The target was a copper-binding protein from Rhodobacterales, possibly a single domain of it: MATTESGLILRDGFARAATPAAKAGAAFVVIENPTDMPDRLLAASTDAAKRVELHTHSMTDSGVMRMLHLPEGFEIPAGGQLVLERGGHHVMMMGLTRGLADGDAVEVTFTFERAGPVTVTLPVDLQRGAHGG

The starting design was a minibinder of 93 residues: DLPLKLSAQHIEVEEDSITVDLHGEEDGEEVYDELISYKKTAAKFRRFVLRNSVPGISSSGEPVISFIIEGVEYIFTLSQYDRLLRELEKLAQ

Modelled complex:
């Protein structure tokens, strides 16, 4: 759990990759905003990847959800929260510079419009975060 | 001009959903996607897959089956494709 000077709370963070040999991984976190001012998650970065994007899922006409890059990022409402979870909004890490194995850790910097950059260490947890809910 | 190509890496099956994790490359940059099928729409997706899949050969020379959604080609090995169809059928019930 980490907090910003502005009052944002980052909790329950973790990272994973689809397989141990994958060149892409994902990171997840819950960001609570107990303040009366909205914020926005604009970007994320990490030394563990060449490129990092903020993604969500969108329903297609084919009846399946697919990932969508959101360059504008995600709003964090005043008094609300932003949930990054598998199957929803998430951080996409592309071009992993190393494998992500259970028990590793990844340092991720989240950049907020109001709160600025915040660096947290996320455990790699290949068993956590099943989507669907 | 050319559609983005993503190859299935893993199919994860859960009680109420199926997730396909996919990976590829565009202009030297790595691309990742997930396709998620939920119980409510699984029958629709299965029908789409059956109607729109075409056989092909991967860059490594292996037989594959693929379909296109919104300009992206989703590529499966034969065993992954067979598993996808079986799991979608189960999920839609």
């Amino acid at each position: 759990m980490a907090t910003t000077e502005s009052g944002l709370i980052l909790r329950d963070g973790f990272a994973r990759a689809a397989t141990p040999a994958a060149k892409a991984g994902a990171a997840f976190v819950v960001i609570e905003n107990p303040t009366d001012m909205p914020d926005r998650l604009l970007a994320a970065s990490t030394d563990a990847a060449k490129r990092v994007e903020l993604h969500t899922h969108s329903m297609t006409d084919s009846g399946v959800m697919r990932m969508l890059h959101l360059p504008e990022g995600f709003e964090i409402p005043a008094g609300g929260q932003l949930v990054l979870e598998r199957g929803g909004h998430h951080v996409m890490m592309m071009g992993l510079t190393r494998g992500l194995a259970d028990g590793d850790a990844v340092e991720v910097t989240f950049t907020f419009e109001r709160a600025g950059p915040v660096t947290v260490t996320l455990p790699v947890d290949l068993q956590r975060g099943a989507h669907g809910g | 001009d050319l559609p983005l190509k993503l190859s299935a890496q893993h199919i994860e099956v859960e009680e109420d959903s199926i997730t396909v994790d996919l990976h590829g490359e565009e202009d030297g940059e790595e691309v990742y996607d997930e396709l998620i099928s939920y119980k409510k729409t699984a029958a629709k997706f299965r029908r789409f897959v059956l109607r729109n899949s075409v056989p092909g050969i991967s860059s490594s020379g292996e037989p594959v089956i693929s379909f296109i959604i919104e300009g992206v080609e989703y590529i499966f090995t034969l065993s992954q494709y067979d598993r996808l169809l079986r799991e979608l059928e189960k999920l839609a019930q």

The site was a set of target strands and their adjoining loops, rich in methionine and arginine. Strand 3 of the binder lay along the target's V64 to M67, with a backbone hydrogen bond joining binder I36 to target M65. The binder's first helix rested on the target's D61 to V64, and acidic binder residues formed salt bridges with the target's R51, R66 and R86.

All structures and binding effects described here were computed, and none was measured. Each candidate carried one swap in the binder and was compared with the reference, meaning the best design up to that point.

Adding Y38L to the starting design was predicted to make binding tighter. On strand 3, the tyrosine had rested against the target's M65, and the leucine did the same. Methionine offers a flexible, nonpolar surface, which a compact aliphatic side chain may have fitted more easily than a ring with a hydroxyl. Elsewhere, binder Y74 gained a hydrogen bond to target R66, while binder E29 stopped packing against target R51. Y38L entered the reference.

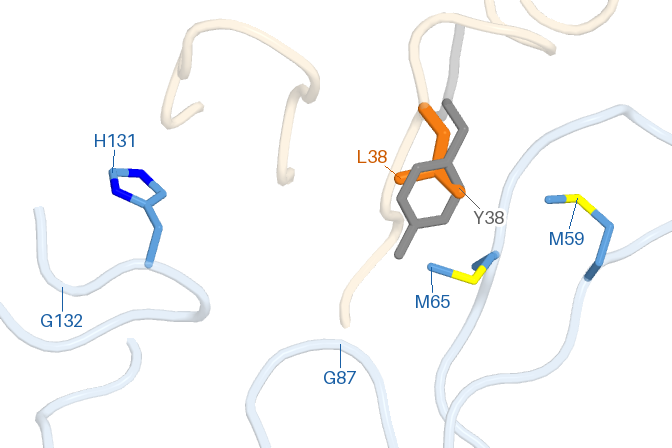
Y38L near target M59, M65 and G87, with the old side chain in gray, the new one in orange and target residues in blue. The close-ups each come from a single predicted structure, whose polar contacts are dashed; the description keeps to bonds found in a majority of the models.

Binding-wise, the L35Y variant was modelled as severely impaired. The leucine, also on strand 3, had lain against the target's V64 and R66. With tyrosine, the complex could not be placed reliably, so there were no new contacts to interpret. Plausibly the long, rigid ring did not fit so close to where the two backbones paired. L35 stayed.

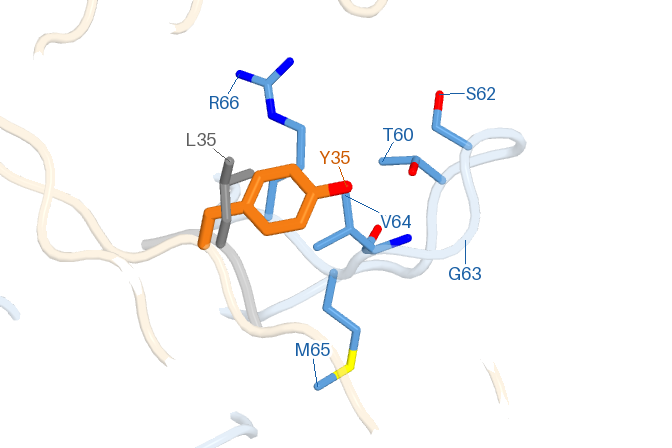
L35Y overlaid on the pose of the reference, with target T60 and S62 to R66.

In terms of predicted binding, S37V was an improvement over the reference. The serine on strand 3 had only grazed the target's V64, whereas valine made a proper nonpolar contact, and binder F45 also settled against target S62. Valine branches at its beta carbon and favors strands, so it may have steadied the backbone as well as covering a hydrophobic neighbor. The swap was carried forward.

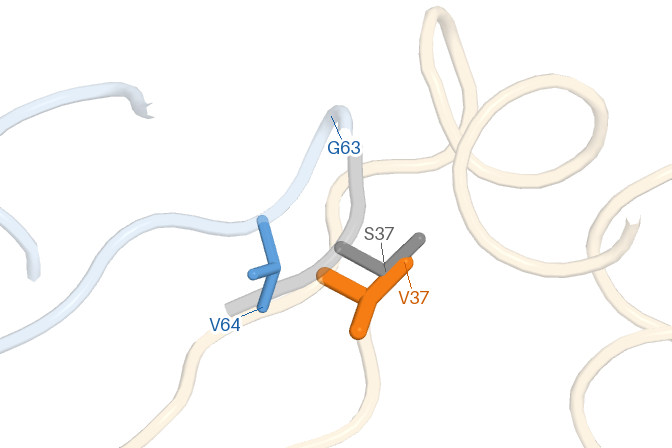
S37V beside target G63 and V64.

E70F weakened the computed affinity for the target. The glutamate, in a binder loop, had formed a salt bridge with target R66. Phenylalanine leaned on target T60 and R66 instead, and binder E34 gained contacts with target H57, yet these additions did not compensate. A bulky, uncharged ring was perhaps a poor match for this polar spot. E70 was retained.

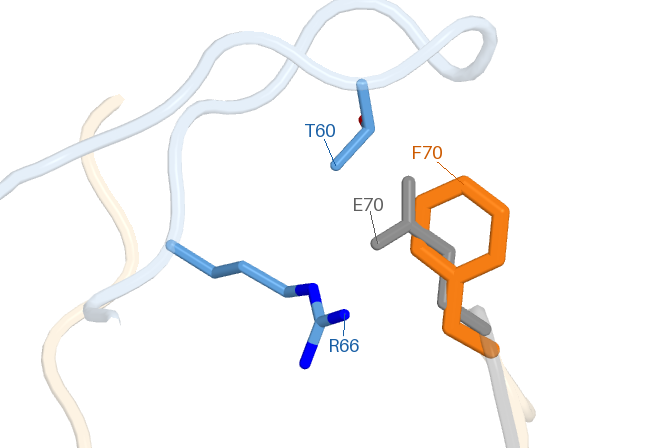
E70F with target T60 and R66.

With E14F, binding was expected to be tighter. This glutamate on strand 1 had been paired with target R86, while the phenylalanine lay against target R16, R86 and G129. Arginine has a flat guanidinium group and a hydrocarbon stem, both good partners for an aromatic ring, which probably explains how the ring outdid a salt bridge. Binder S17 and T19 also picked up hydrogen bonds to R86, and binder E12 met target A18. The reference now carried Y38L+S37V+E14F.

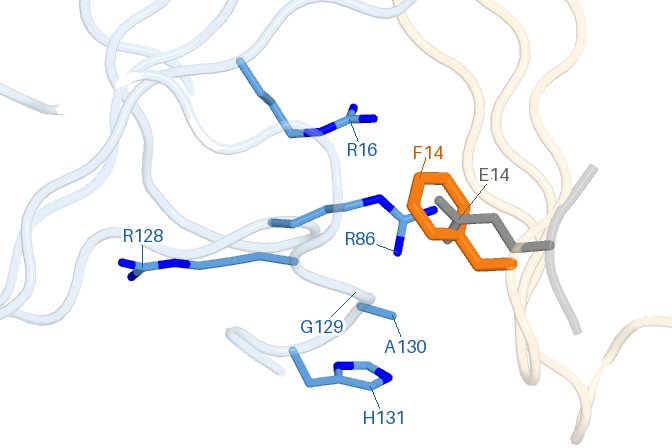
E14F among target R16, R86 and R128 to H131.

For binding, the F45I variant was predicted to be heavily impaired. From helix 1, the phenylalanine had covered the target's S62, G63 and V64, but isoleucine reached only V64. Glycine leaves its backbone open to a flat ring, and a shorter, branched side chain seemed unable to cover the same surface. Some more distant contacts shifted too. The swap was dropped.

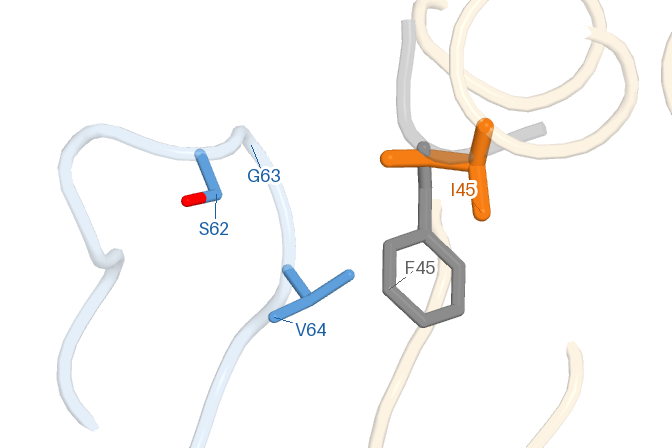
F45I facing target S62, G63 and V64.

As modelled, S17K was a long step backward from the reference. The serine on strand 2 had hydrogen-bonded to target R86, whereas lysine merely brushed R86 and the target's H131. Binder H10 and E12 both lost contact with target A18. The likely cause was the exchange of a small hydrogen-bond acceptor for a long, positive side chain beside an arginine. S17 remained.

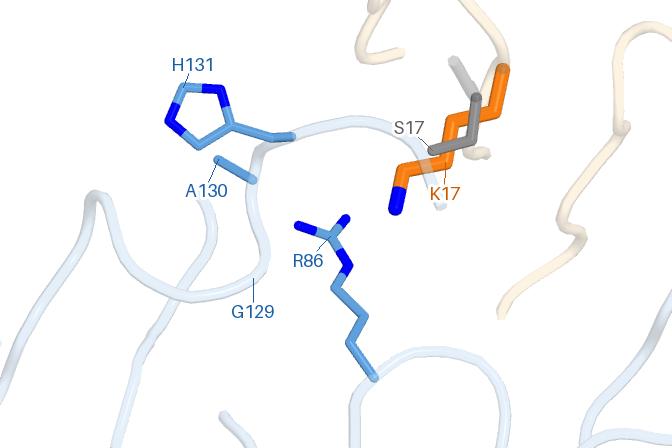
S17K near target R86 and G129 to H131.

Y74W left the predicted affinity about as it was. The tyrosine on strand 6 made little contact with target R66 in the current reference, and the larger tryptophan did lie against it. However, several hydrogen bonds disappeared elsewhere, including a backbone bond between binder I69 and that same arginine. Gains and losses may have cancelled, and the reference kept its tyrosine.

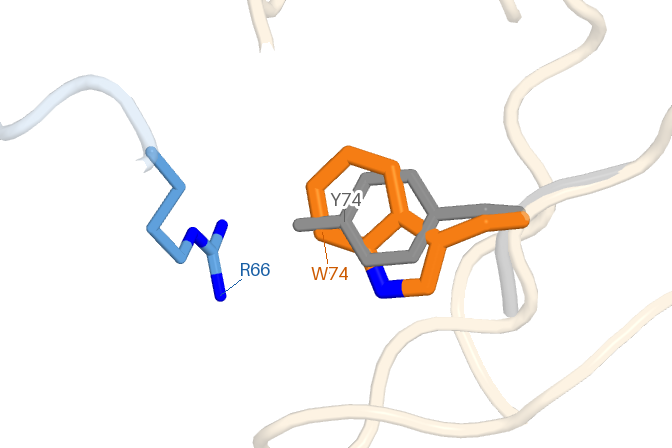
Y74W next to target R66.

Introducing I36V was expected to make binding weaker. Like isoleucine, valine touched the target's H57 and M65 and preserved the backbone bond to M65, and it even added target G87. Binder T19 lost its hydrogen bond to target R86, but the local contacts did not explain the decline. With one carbon fewer, valine may simply have filled the space less well. I36 was kept.

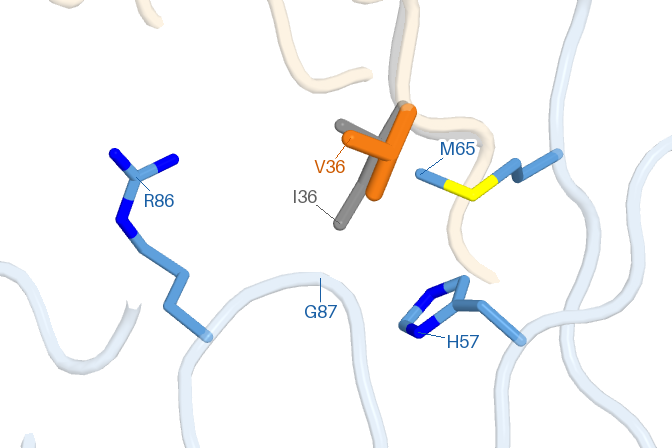
I36V with target H57, M65, R86 and G87.

In predicted binding, the T19Q variant was improved. Both threonine and glutamine hydrogen-bonded from strand 2 to target R86, so the partner was unchanged. Elsewhere, binder E34 gained contact with target M92, and a few other contacts were lost. The reason for the gain was not evident, although the longer, neutral amide may have met the arginine at a better angle. T19Q joined the reference.

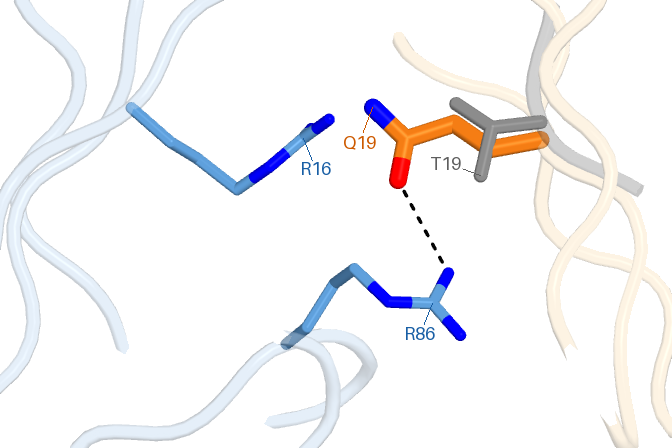
T19Q beside target R16 and R86.

By the calculation, F48Y was neither a gain nor a loss relative to the reference. Either ring rested on target S62 from helix 1, and the added hydroxyl found no hydrogen-bond partner on the target. The ring the two residues share apparently did what was needed here. The reference was unchanged.

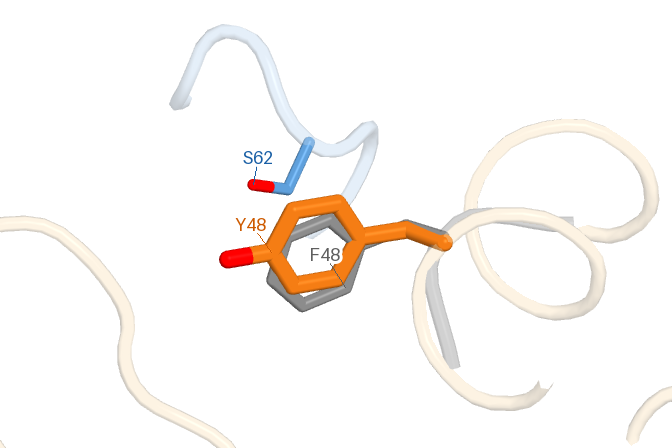
F48Y against target S62.

Q19R sharply weakened the modelled affinity. The glutamine's hydrogen bond to target R86 vanished, and the new arginine put its positive charge close to target R16. Binder F14 also lost its contact with R16. Repulsion between like charges probably disturbed the arrangement around both target arginines, echoing the result with lysine at binder position 17. Q19 stayed.

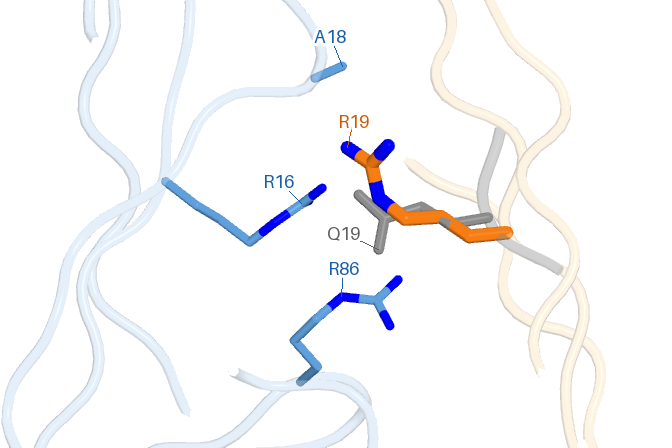
Q19R with target R16, A18 and R86.

Adding F45I, this time to the reference containing T19Q, was again predicted to make binding much weaker. Isoleucine reached the target's G63 as well as V64, but still missed S62. Binder V37 came away from V64 and binder T41 stopped packing on G63, despite a few new contacts elsewhere. The same outcome in two backgrounds strengthened the inference that this patch needed the breadth of the ring. F45 was retained.

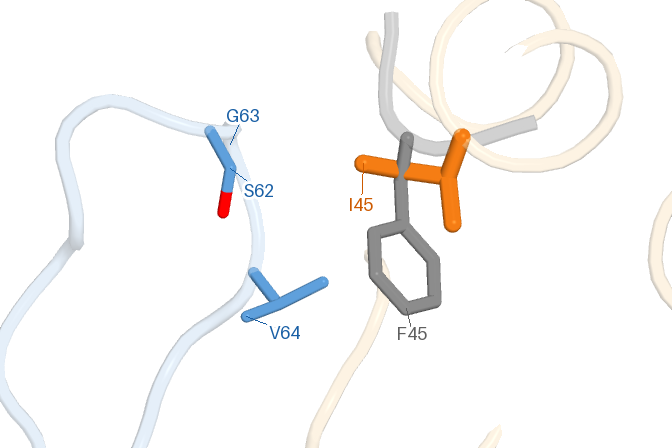
F45I alongside target S62, G63 and V64.

The Q19E variant came out impaired in computed binding. Glutamate turned the hydrogen bond to target R86 into a salt bridge, while binder E34 lost its contact with target M92. An opposite charge might look ideal here, but charged groups are costly to strip of water, and the bridge may not have repaid that cost. The reference kept glutamine, which had outperformed both charged alternatives.

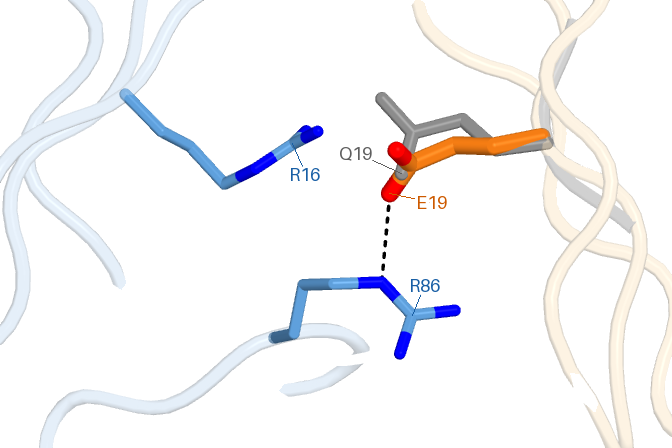
Q19E near target R16 and R86.

In terms of expected binding, I36K was a major step backward from the reference. Isoleucine had sat against the target's H57, M65 and R86 while pairing its backbone with M65. The lysine variant yielded no trustworthy arrangement of the complex. Presumably a positive charge was hard to accommodate in this tightly packed position, especially with an arginine nearby. The swap was rejected.

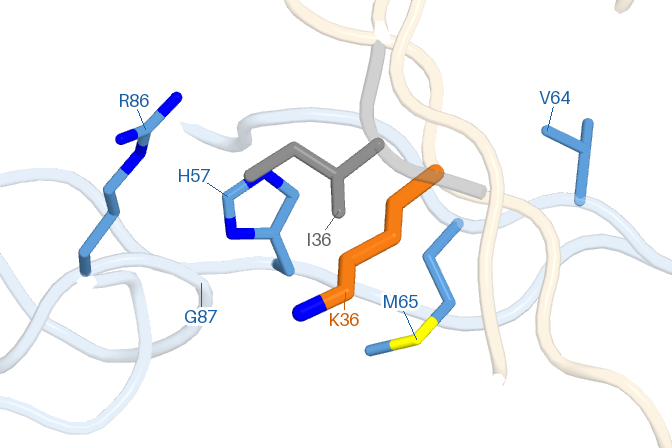
I36K with target H57, V64, M65, R86 and G87.

F14L greatly weakened the predicted affinity. Where phenylalanine had spanned the target's R16, R86 and G129, leucine touched only R86. Binder S17 lost its hydrogen bond to R86, and binder E12 left target A18. Since leucine is also hydrophobic, the comparison suggested that the size and flat aromatic face of phenylalanine were what suited this position. F14 remained.

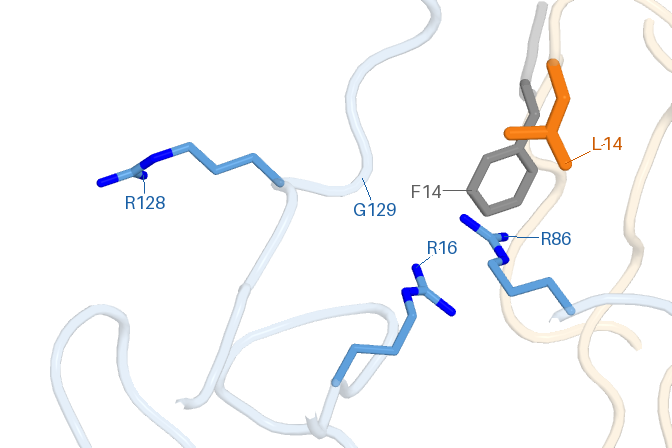
F14L among target R16, R86, R128 and G129.

With E70D, binding was expected to be essentially no different. The shorter aspartate gave up the salt bridge with target R66 and only skimmed that residue and target T60. The bridge therefore seemed dispensable, and the earlier penalty for phenylalanine more likely reflected its bulk or the loss of a polar, negative group near the arginine. The reference kept E70.

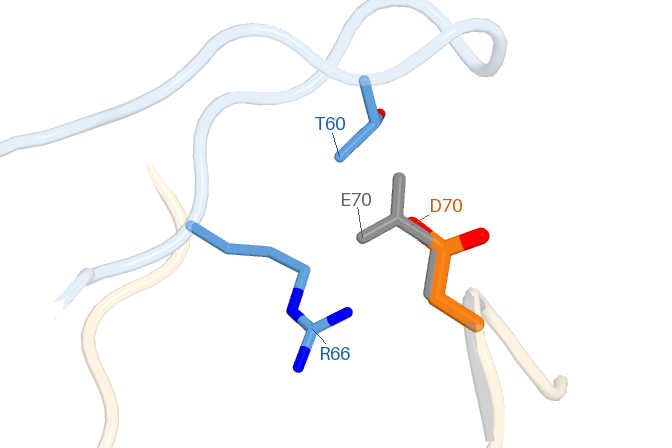
E70D near target T60 and R66.

The best design overall carried E14F+T19Q+S37V+Y38L. It was predicted to bind far better than the starting design, and its interface was modelled with confidence.

Its sequence was: DLPLKLSAQHIEVFEDSIQVDLHGEEDGEEVYDELIVLKKTAAKFRRFVLRNSVPGISSSGEPVISFIIEGVEYIFTLSQYDRLLRELEKLAQ

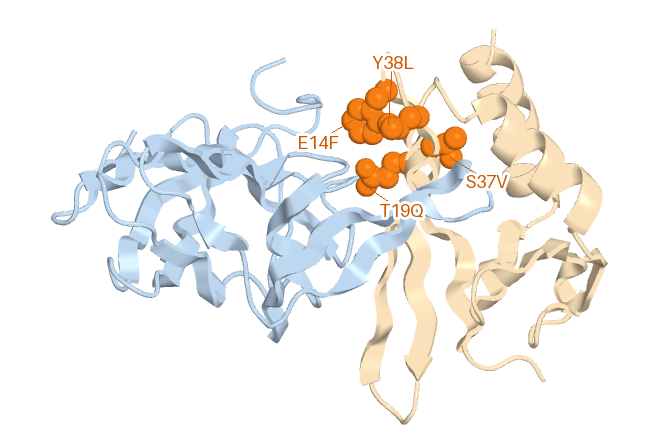
The whole final complex, with the target in pale blue, the binder in pale orange and the side chains that differ from the start as orange spheres.

Taken together, the predictions favored a binder strand paired with the target's backbone at M65 and lined with aliphatic side chains. That meant leucine at binder position 35 against target V64 and R66, isoleucine at 36 against H57, M65 and R86, valine at 37 against V64, and leucine at 38 against M65. Tyrosine at 35 and lysine at 36 were strongly disfavored, and even trimming 36 to valine carried a cost.

On either side of that strand, the predictions favored an aromatic ring: binder F45 over the target's S62 to V64, and binder F14 against the target's R16, R86 and G129. Smaller aliphatic replacements fared very poorly at both. Around target R86, neutral hydrogen-bonding side chains did best, with serine at binder position 17 and glutamine at 19. Positive charge was the main thing to avoid there, and glutamate at 19 also fell short.

There was more freedom at binder positions 48 and 74, which each accepted another aromatic, and at 70, which accepted either acid but was worse with phenylalanine. Overall, the models favored close-fitting nonpolar side chains at the center, flat rings on the two flanking patches, and uncharged polar partners for the target's R86.